# Design review: a minibinder for the ribonuclease P protein component

The binder covers a mostly helical surface of the ribonuclease P protein component from Actinomycetota. Leucines, prolines, alanines and a phenylalanine form a nonpolar patch there, bordered by arginines and glutamines. The 68-residue binder lays five strands and their loops across it.

Target sequence: MLAAPSRLRQSADFQQTVRQGVRAGRPHLVVHLLFRQVEEPARIGFTVGAQVGGSVTRHRVTRQLRALSQPLLRTLPAGTNVVVRALPNAATVGFQTLAAELPEALSSALRKAQR

Starting binder: EIIVRAREINDGDTPPSLLFEFEDDDGRRTVYILIIRDRDDDGRERDYIVIFWTDDNGDINVIIIVIN

Here is the predicted structure of the unmutated complex.
């Protein structure tokens, strides 16, 4: 498990990924993805803002996205930074919807980034 | 020949779950299976088997099986 080294934090890398990365959206989430051109493990971070809901709701959405990211990290090329941003309506759906949307958003972002 | 690796995910920030990685000897086909209990669209806790693989086009595919 590379949870700690593979997790993006609120940092310059996080901001760079959002500002400079490609973007691919689904109805309940958006993926930002940036290749860093380094030989380091891929990293993934999450943004679940106050518009999603209260503290309990935001923690639930974050946990669901984090659980899905565990196998998905293994599909990413080295040096890839990803930020998954929950849209305000993300709390209205559950695990099954997020599990369908996150892989598709990642695939779309990867295709865009490889152009 | 298929190589199977299994690991328990318990990093304190996610619910406990099992992750299986299935890989042939050449590394051409890697399938990930996540077994997890989580909350669904109707607010109920459900058990899931989630199967991921990357196809030949590089796209990530998913199959979601709800057990209960």
């Amino acid at each position: 498990m590379l949870a700690a080294p593979s997790r993006l934090r609120q940092s310059a890398d996080f901001q760079q990924t959002v500002r400079q990365g490609v973007r691919a959206g689904r109805p309940h989430l958006v993926v930002h993805l940036l290749f860093r051109q380094v030989e380091e493990p891929a990293r993934i971070g999450f943004t679940v803002g106050a518009q999603v809901g209260g503290s309990v709701t935001r923690h639930r959405v974050t946990r669901q996205l984090r659980a899905l990211s565990q196998p998905l990290l293994r599909t990413l090329p080295a040096g890839t930074n990803v930020v998954v941003r929950a849209l305000p309506n993300a709390a209205t759906v559950g695990f099954q919807t997020l599990a369908a949307e996150l892989p598709e958003a990642l695939s779309s972002a990867l295709r865009k980034a490889q152009r | 020949e298929i190589i199977v690796r299994a690991r328990e995910i318990n990093d304190g920030d996610t619910p406990p779950s099992l992750l299986f990685e299935f890989e042939d000897d050449d590394g051409r086909r890697t399938v990930y299976i996540l077994i997890i209990r989580d909350r669904d669209d109707d607010g109920r806790e459900r058990d899931y088997i989630v199967i991921f693989w990357t196809d030949d086009n590089g796209d990530i595919n998913v199959i979601i099986i709800v057990i209960n």

Nothing here is measured in a laboratory; both the structures and the effects of mutations are computed predictions. Each variant mutates the working design, the best binder up to that point, and is compared with it.

## 1. R39L, T54Y and D59S

Together, R39L, T54Y and D59S are predicted to destabilize the complex, and are not kept. Binder position 39 loses its backbone hydrogen bonds to target F95 and Q64, bonding to R63 instead, and serine gives up the salt bridge to target R111. The new tyrosine packs against and hydrogen-bonds to target T75, apparently without compensating. No single mutation can be blamed.

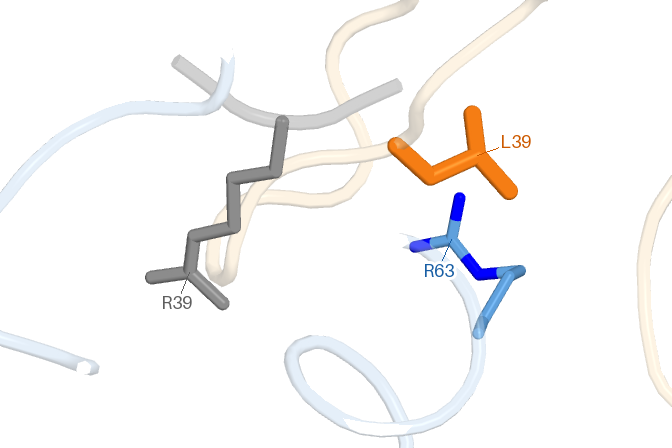
R39L beside target R63, with the old binder laid onto the new pose, the old side chain gray, the new one orange and the target blue. In every panel, a dashed line is a polar contact in that particular model; some don't hold up in repeat predictions, and the text doesn't count them.

## 2. E21D, I60R and I64L

Combining E21D, I60R and I64L leaves predicted stability about level, so the starting design stays. The shorter aspartate loses the salt bridge to target R74. Arginine retains much of the isoleucine's packing, presumably through its long aliphatic stem, and adds hydrogen bonds to target T75. Leucine trades target A99 and A100 for F95. These effects may cancel.

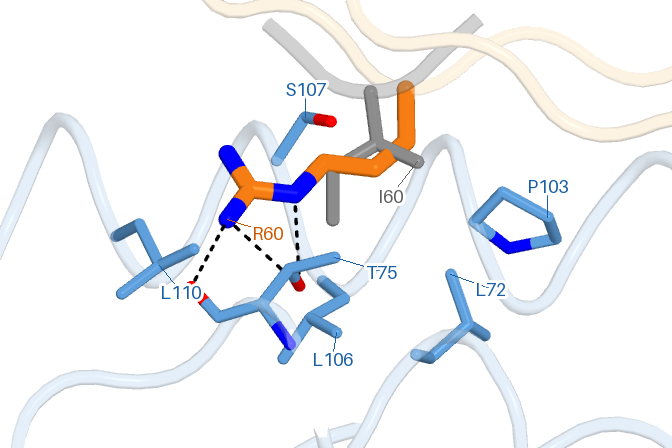
I60R among target L72, T75, P103, L106, S107 and L110.

## 3. S17M

S17M brings a predicted gain and enters the working design. The serine, on the binder's second strand, has no steady target contact, whereas methionine reaches target A67 and Q70. Binder L19 also settles against Q70, and the backbone of binder T14 bonds to target R63. A longer, flexible nonpolar side chain probably covers helix surface that serine leaves bare.

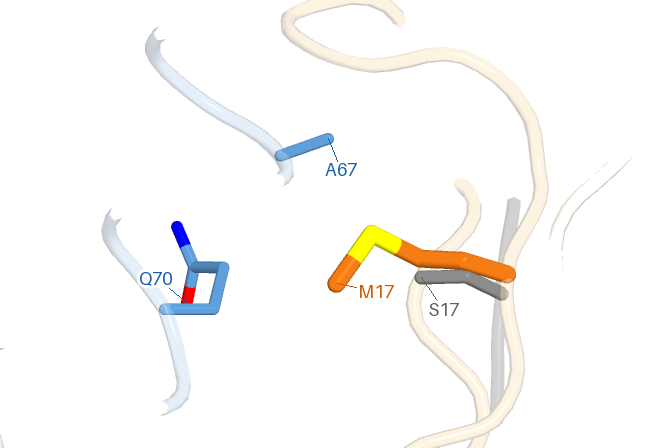
S17M with target A67 and Q70.

## 4. D13E

D13E is a predicted loss and is set aside. The aspartate only grazes target R63 and R66, while glutamate lies against R66 and forms a salt bridge. However, the contacts just gained by binder T14 and L19 disappear. An exposed ion pair may be worth less than the fit it disturbs.

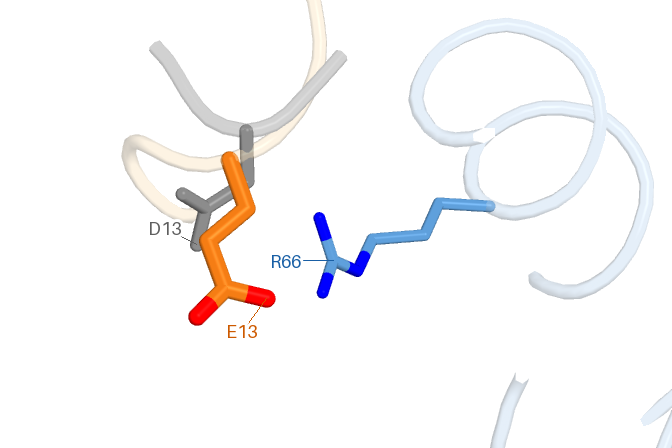
D13E with target R66.

## 5. D41E

D41E is predicted to destabilize the complex, so aspartate stays. From its binder loop, aspartate rests on target V93 and hydrogen-bonds to T97 and the G94 backbone. Glutamate keeps only the V93 contact, and binder R39 loses its backbone bond to target Q64. The extra methylene probably carries the carboxylate past its partners.

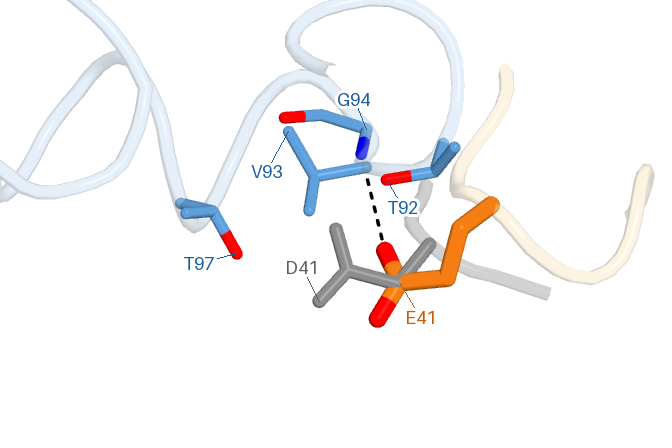
D41E near target T92, V93, G94 and T97.

## 6. T14Y

T14Y makes no appreciable difference to predicted stability and is not adopted. In this binder loop, tyrosine keeps the contact with target A67 and leans on R63, giving up the R66 contact and the backbone bond to R63. Binder D13 gains a hydrogen bond to target H59, but binder M17 and L19 leave target Q70. The exchange appears roughly even.

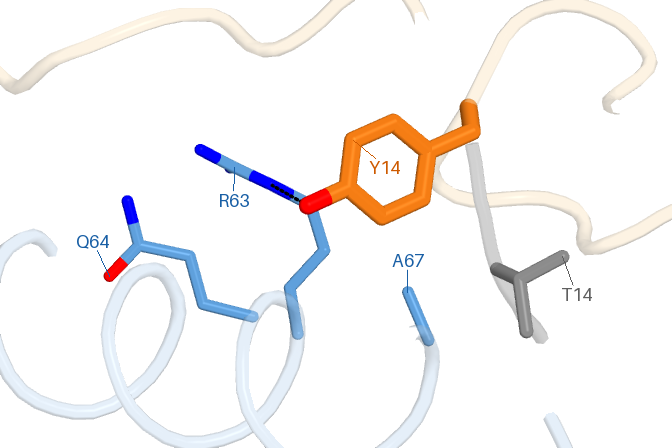
T14Y near target R63, Q64 and A67, with the old binder laid onto the new pose.

## 7. Y48F

Y48F is predicted to stabilize the complex and is carried forward. Either ring on the binder's fourth strand packs against target F95 and Q96. With the hydroxyl gone, binder D41 gains packing and a backbone bond with Q96, although binder R39 loses its bond to target Q64. Phenylalanine may suit this spot because it has no polar group to strip of water.

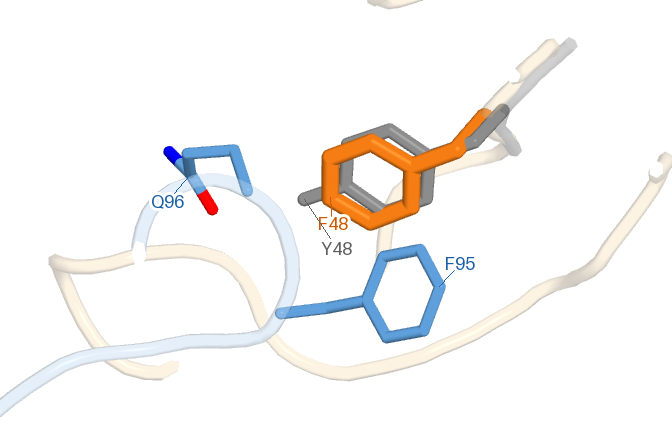
Y48F with target F95 and Q96.

## 8. P15R

A predicted loss follows from P15R, and the working design is unchanged. Proline rests against target R63, while arginine finds no lasting partner. The backbones of binder G12 and T14 also lose their bonds to R63. In this setting, proline's rigidity may help hold the loop against the target.

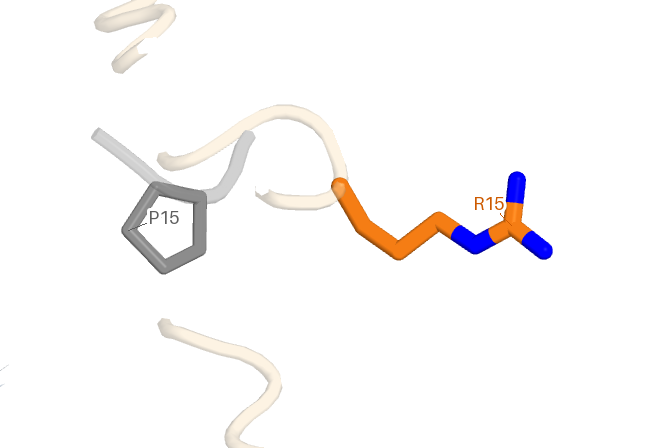
P15R with the old binder laid onto the new pose and no target residue near enough to draw.

## 9. R39E

R39E is predicted to destabilize the complex, and this variant is dropped. Glutamate turns a like-charge approach to target R60 into a salt bridge, keeps the backbone bond to F95 and restores the one to Q64. Elsewhere, binder G12 and T14 release target R63, and binder L19 leaves target Q70. Those losses may outweigh the better charge match.

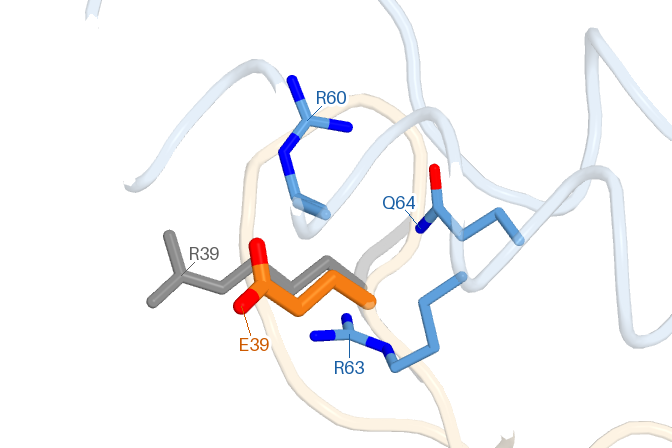
R39E with target R60, R63 and Q64.

## 10. I63R

I63R is predicted to be neutral and is not retained. Neither side chain at this position on the binder's fifth strand engages the target steadily, which probably explains the tolerance. Binder D40 replaces D41 as a partner of target Q96, and binder R39 regains its backbone bond to target Q64.

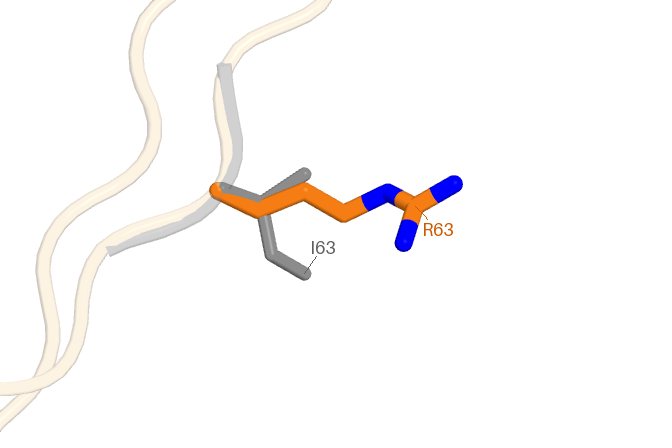
I63R on the binder, with no target residue near enough to draw.

## 11. N10D

N10D gives a predicted loss, so asparagine remains. Neither residue has a steady target contact, yet binder G12 and T14, in the same loop, again lose their backbone bonds to target R63. The added charge may act indirectly by changing the loop's shape.

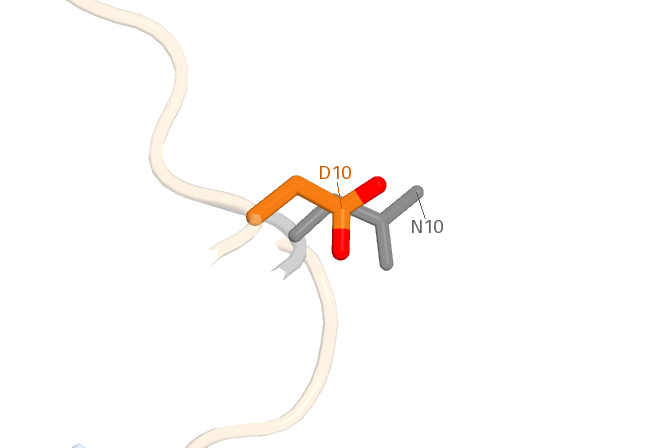
N10D, with no target residue close enough to show.

## 12. R7Y, P15R and R39E

Made together, R7Y, P15R and R39E are predicted to stabilize the complex, and all three join the working design. Tyrosine only brushes target R74 but removes a positive charge beside it. Glutamate forms salt bridges to target R60 and R63, with backbone bonds to Q64 and F95, and binder D38 also pairs with R63. Binder R15 lies against that same arginine despite their like charges.

The gain survives the loss of the binder's G12 and T14 backbone bonds and its E21 salt bridge to target R74, so these are not indispensable. P15R and R39E are each a predicted loss alone, and R7Y is never tested alone. Relief of repulsion and cooperation among the mutations are both plausible explanations.

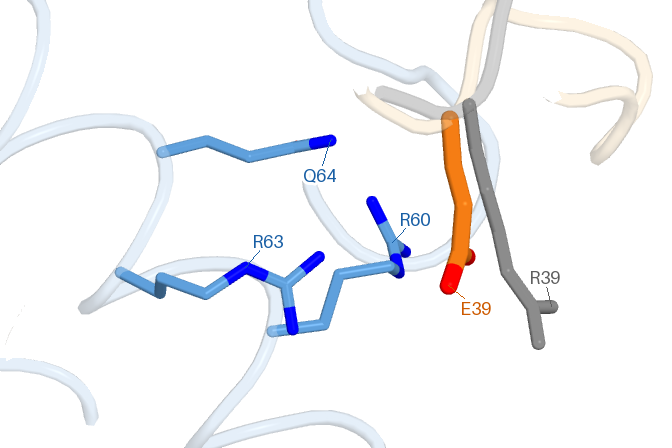
R39E in the triple variant, with target R60, R63 and Q64.

## 13. D13Q, R15Q and E21W

The set D13Q, R15Q and E21W produces a large predicted loss and is discarded. Binder position 13 lets go of target M1, binder Q15 still touches target R63, and tryptophan packs against target R74. Binder E39 loses its salt bridge to R63, and binder D41 its bond to the target T97 backbone. The disturbance spreads beyond the mutated sites, and its source is unresolved.

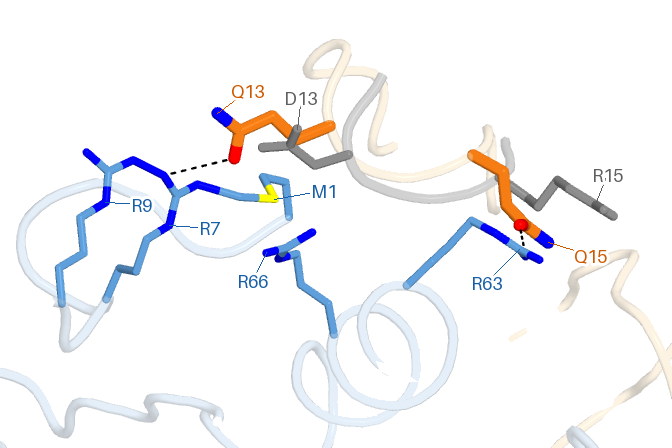
D13Q and R15Q with target M1, R7, R9, R63 and R66.

## 14. I9V

I9V is predicted to destabilize the complex and is not kept. Isoleucine on the binder's first strand packs against target Q70, which valine, one carbon smaller, scarcely reaches. With no other contact changing, reduced packing is the likely cause.

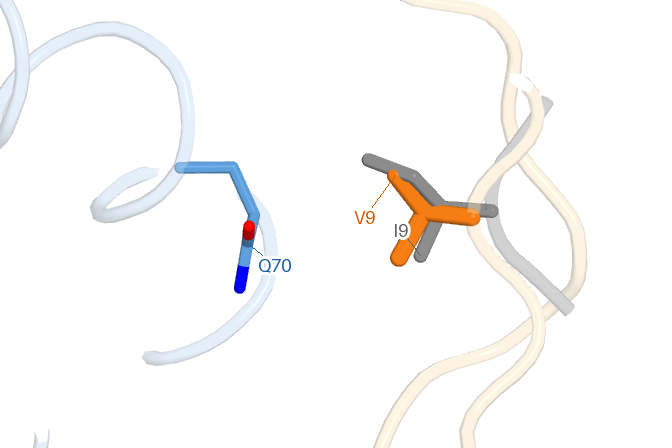
I9V beside target Q70.

## 15. D11F, F52W and D59H

With D11F, F52W and D59H, the predicted loss is large and the working design stands. Phenylalanine still touches target M1 but loses the hydrogen bond to its backbone. Tryptophan adds target L68 to existing contacts with P71, L72 and P103. Histidine rests on target R111 without the aspartate's salt bridge or its bond to S107. Lost polar pairing or crowding by the larger ring could be responsible.

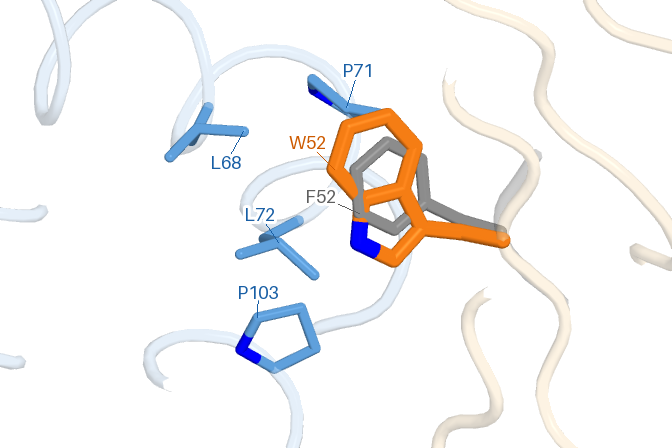
F52W among target L68, P71, L72 and P103.

## 16. I9N, L34I and D38Y

I9N, L34I and D38Y are jointly predicted to destabilize the complex severely, and none is kept. The binder cannot be placed reliably, so its new contacts are unknown. In the working design, I9 meets target Q70, L34 meets target L68, and D38 pairs with target R63 and hydrogen-bonds to Q64. Disrupting any of these could contribute.

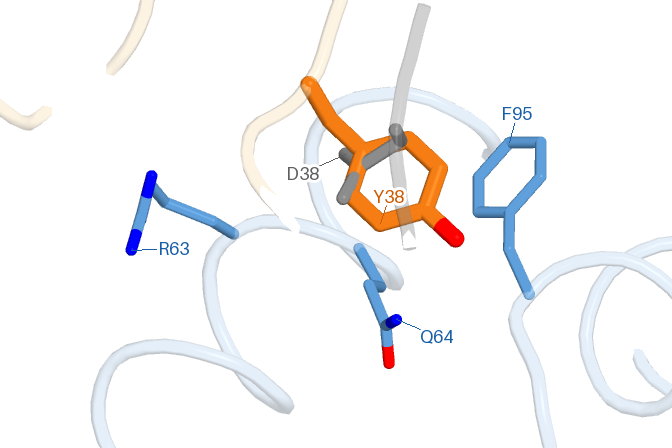
D38Y with target R63, Q64 and F95.

## 17. D41W, F52E and D59H

A large predicted loss rules out the combination D41W, F52E and D59H. No dependable pose emerges, leaving only the old contacts to reason from. Tryptophan is unlikely to reproduce the aspartate's bonds to target G94 and T97, glutamate would put charge against nonpolar P71, L72 and P103, and histidine removes the acidic partner of target R111.

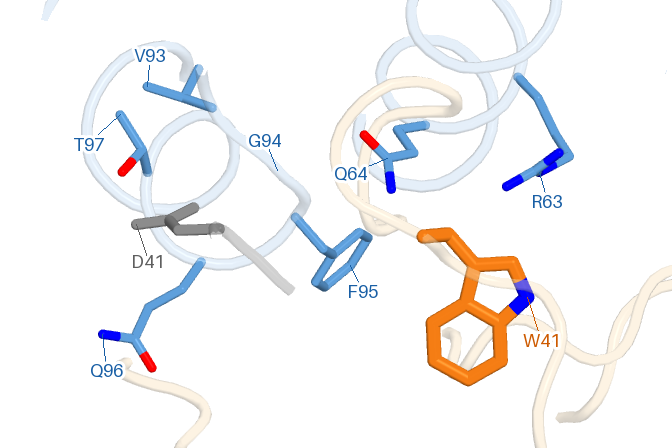
D41W laid onto the earlier design's pose, near target V93, G94, F95, Q96 and T97.

## 18. E39V

E39V alone is predicted to destabilize the complex greatly, so glutamate stays. Valine loses the salt bridges to target R60 and R63 and the backbone bonds to Q64 and F95, making just a backbone bond to R63. Leucine shows the same backbone switch in variant 1. Arginine and glutamate both preserve the F95 bond, suggesting that a long polar side chain helps keep this binder strand aligned.

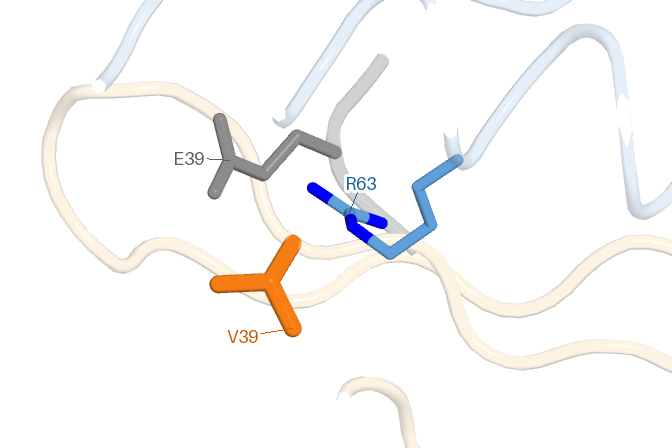
E39V beside target R63, with the old binder laid onto the new pose.

## 19. V50E

V50E causes a large predicted loss and is rejected. Valine on the binder's fourth strand packs against target F95, whereas the variant has no trustworthy placement. The likely cost is burying a carboxylate against the nonpolar patch.

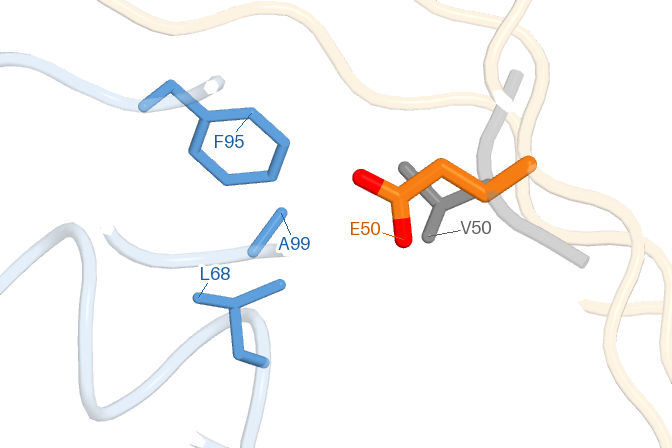
V50E laid onto the earlier design's pose, near target L68, F95 and A99.

## The resulting design

Variant 12 is the best overall. It carries R7Y, P15R, S17M, R39E and Y48F, and shows a large predicted gain over the start, with a confidently modelled interface.

Final binder: EIIVRAYEINDGDTRPMLLFEFEDDDGRRTVYILIIRDEDDDGRERDFIVIFWTDDNGDINVIIIVIN

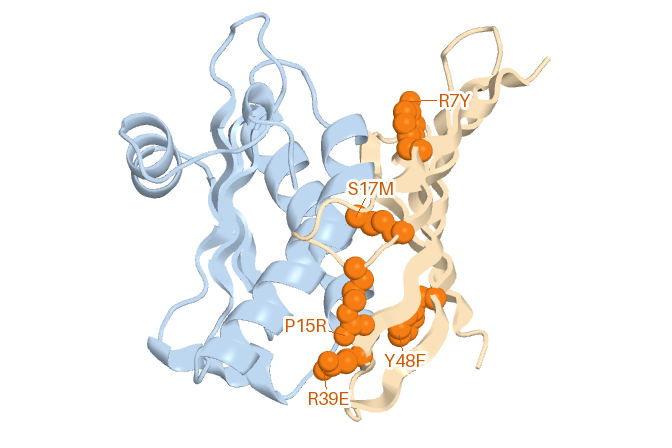
The final complex, with the target pale blue, the binder pale orange and side chains that differ from the start as orange spheres.

## What this target wants

The predictions favor a nonpolar sheet face, with binder I36, F48 and V50 around target F95, and binder L34, F52, I60 and V62 over the patch formed by target L68, P71, L72 and P103. Phenylalanine is preferred to tyrosine at binder position 48. Reach matters near target Q70, where the binder does better with methionine than serine at 17, and with isoleucine than valine at 9.

At the rim, the favored design places its acids precisely: binder D38 and E39 by target R60, R63 and Q64, the short D41 by target G94 and T97, and D59 by target R111. The support for D38 and D59 comes only from combined mutations, and E39 improves on arginine only alongside R7Y and P15R.

The predictions argue against charge in the nonpolar center, branched nonpolar residues at binder position 39, and lengthening the aspartates at 13 and 41. They also favor judging a new salt bridge by what it displaces, especially in the binder loop spanning positions 10 to 15.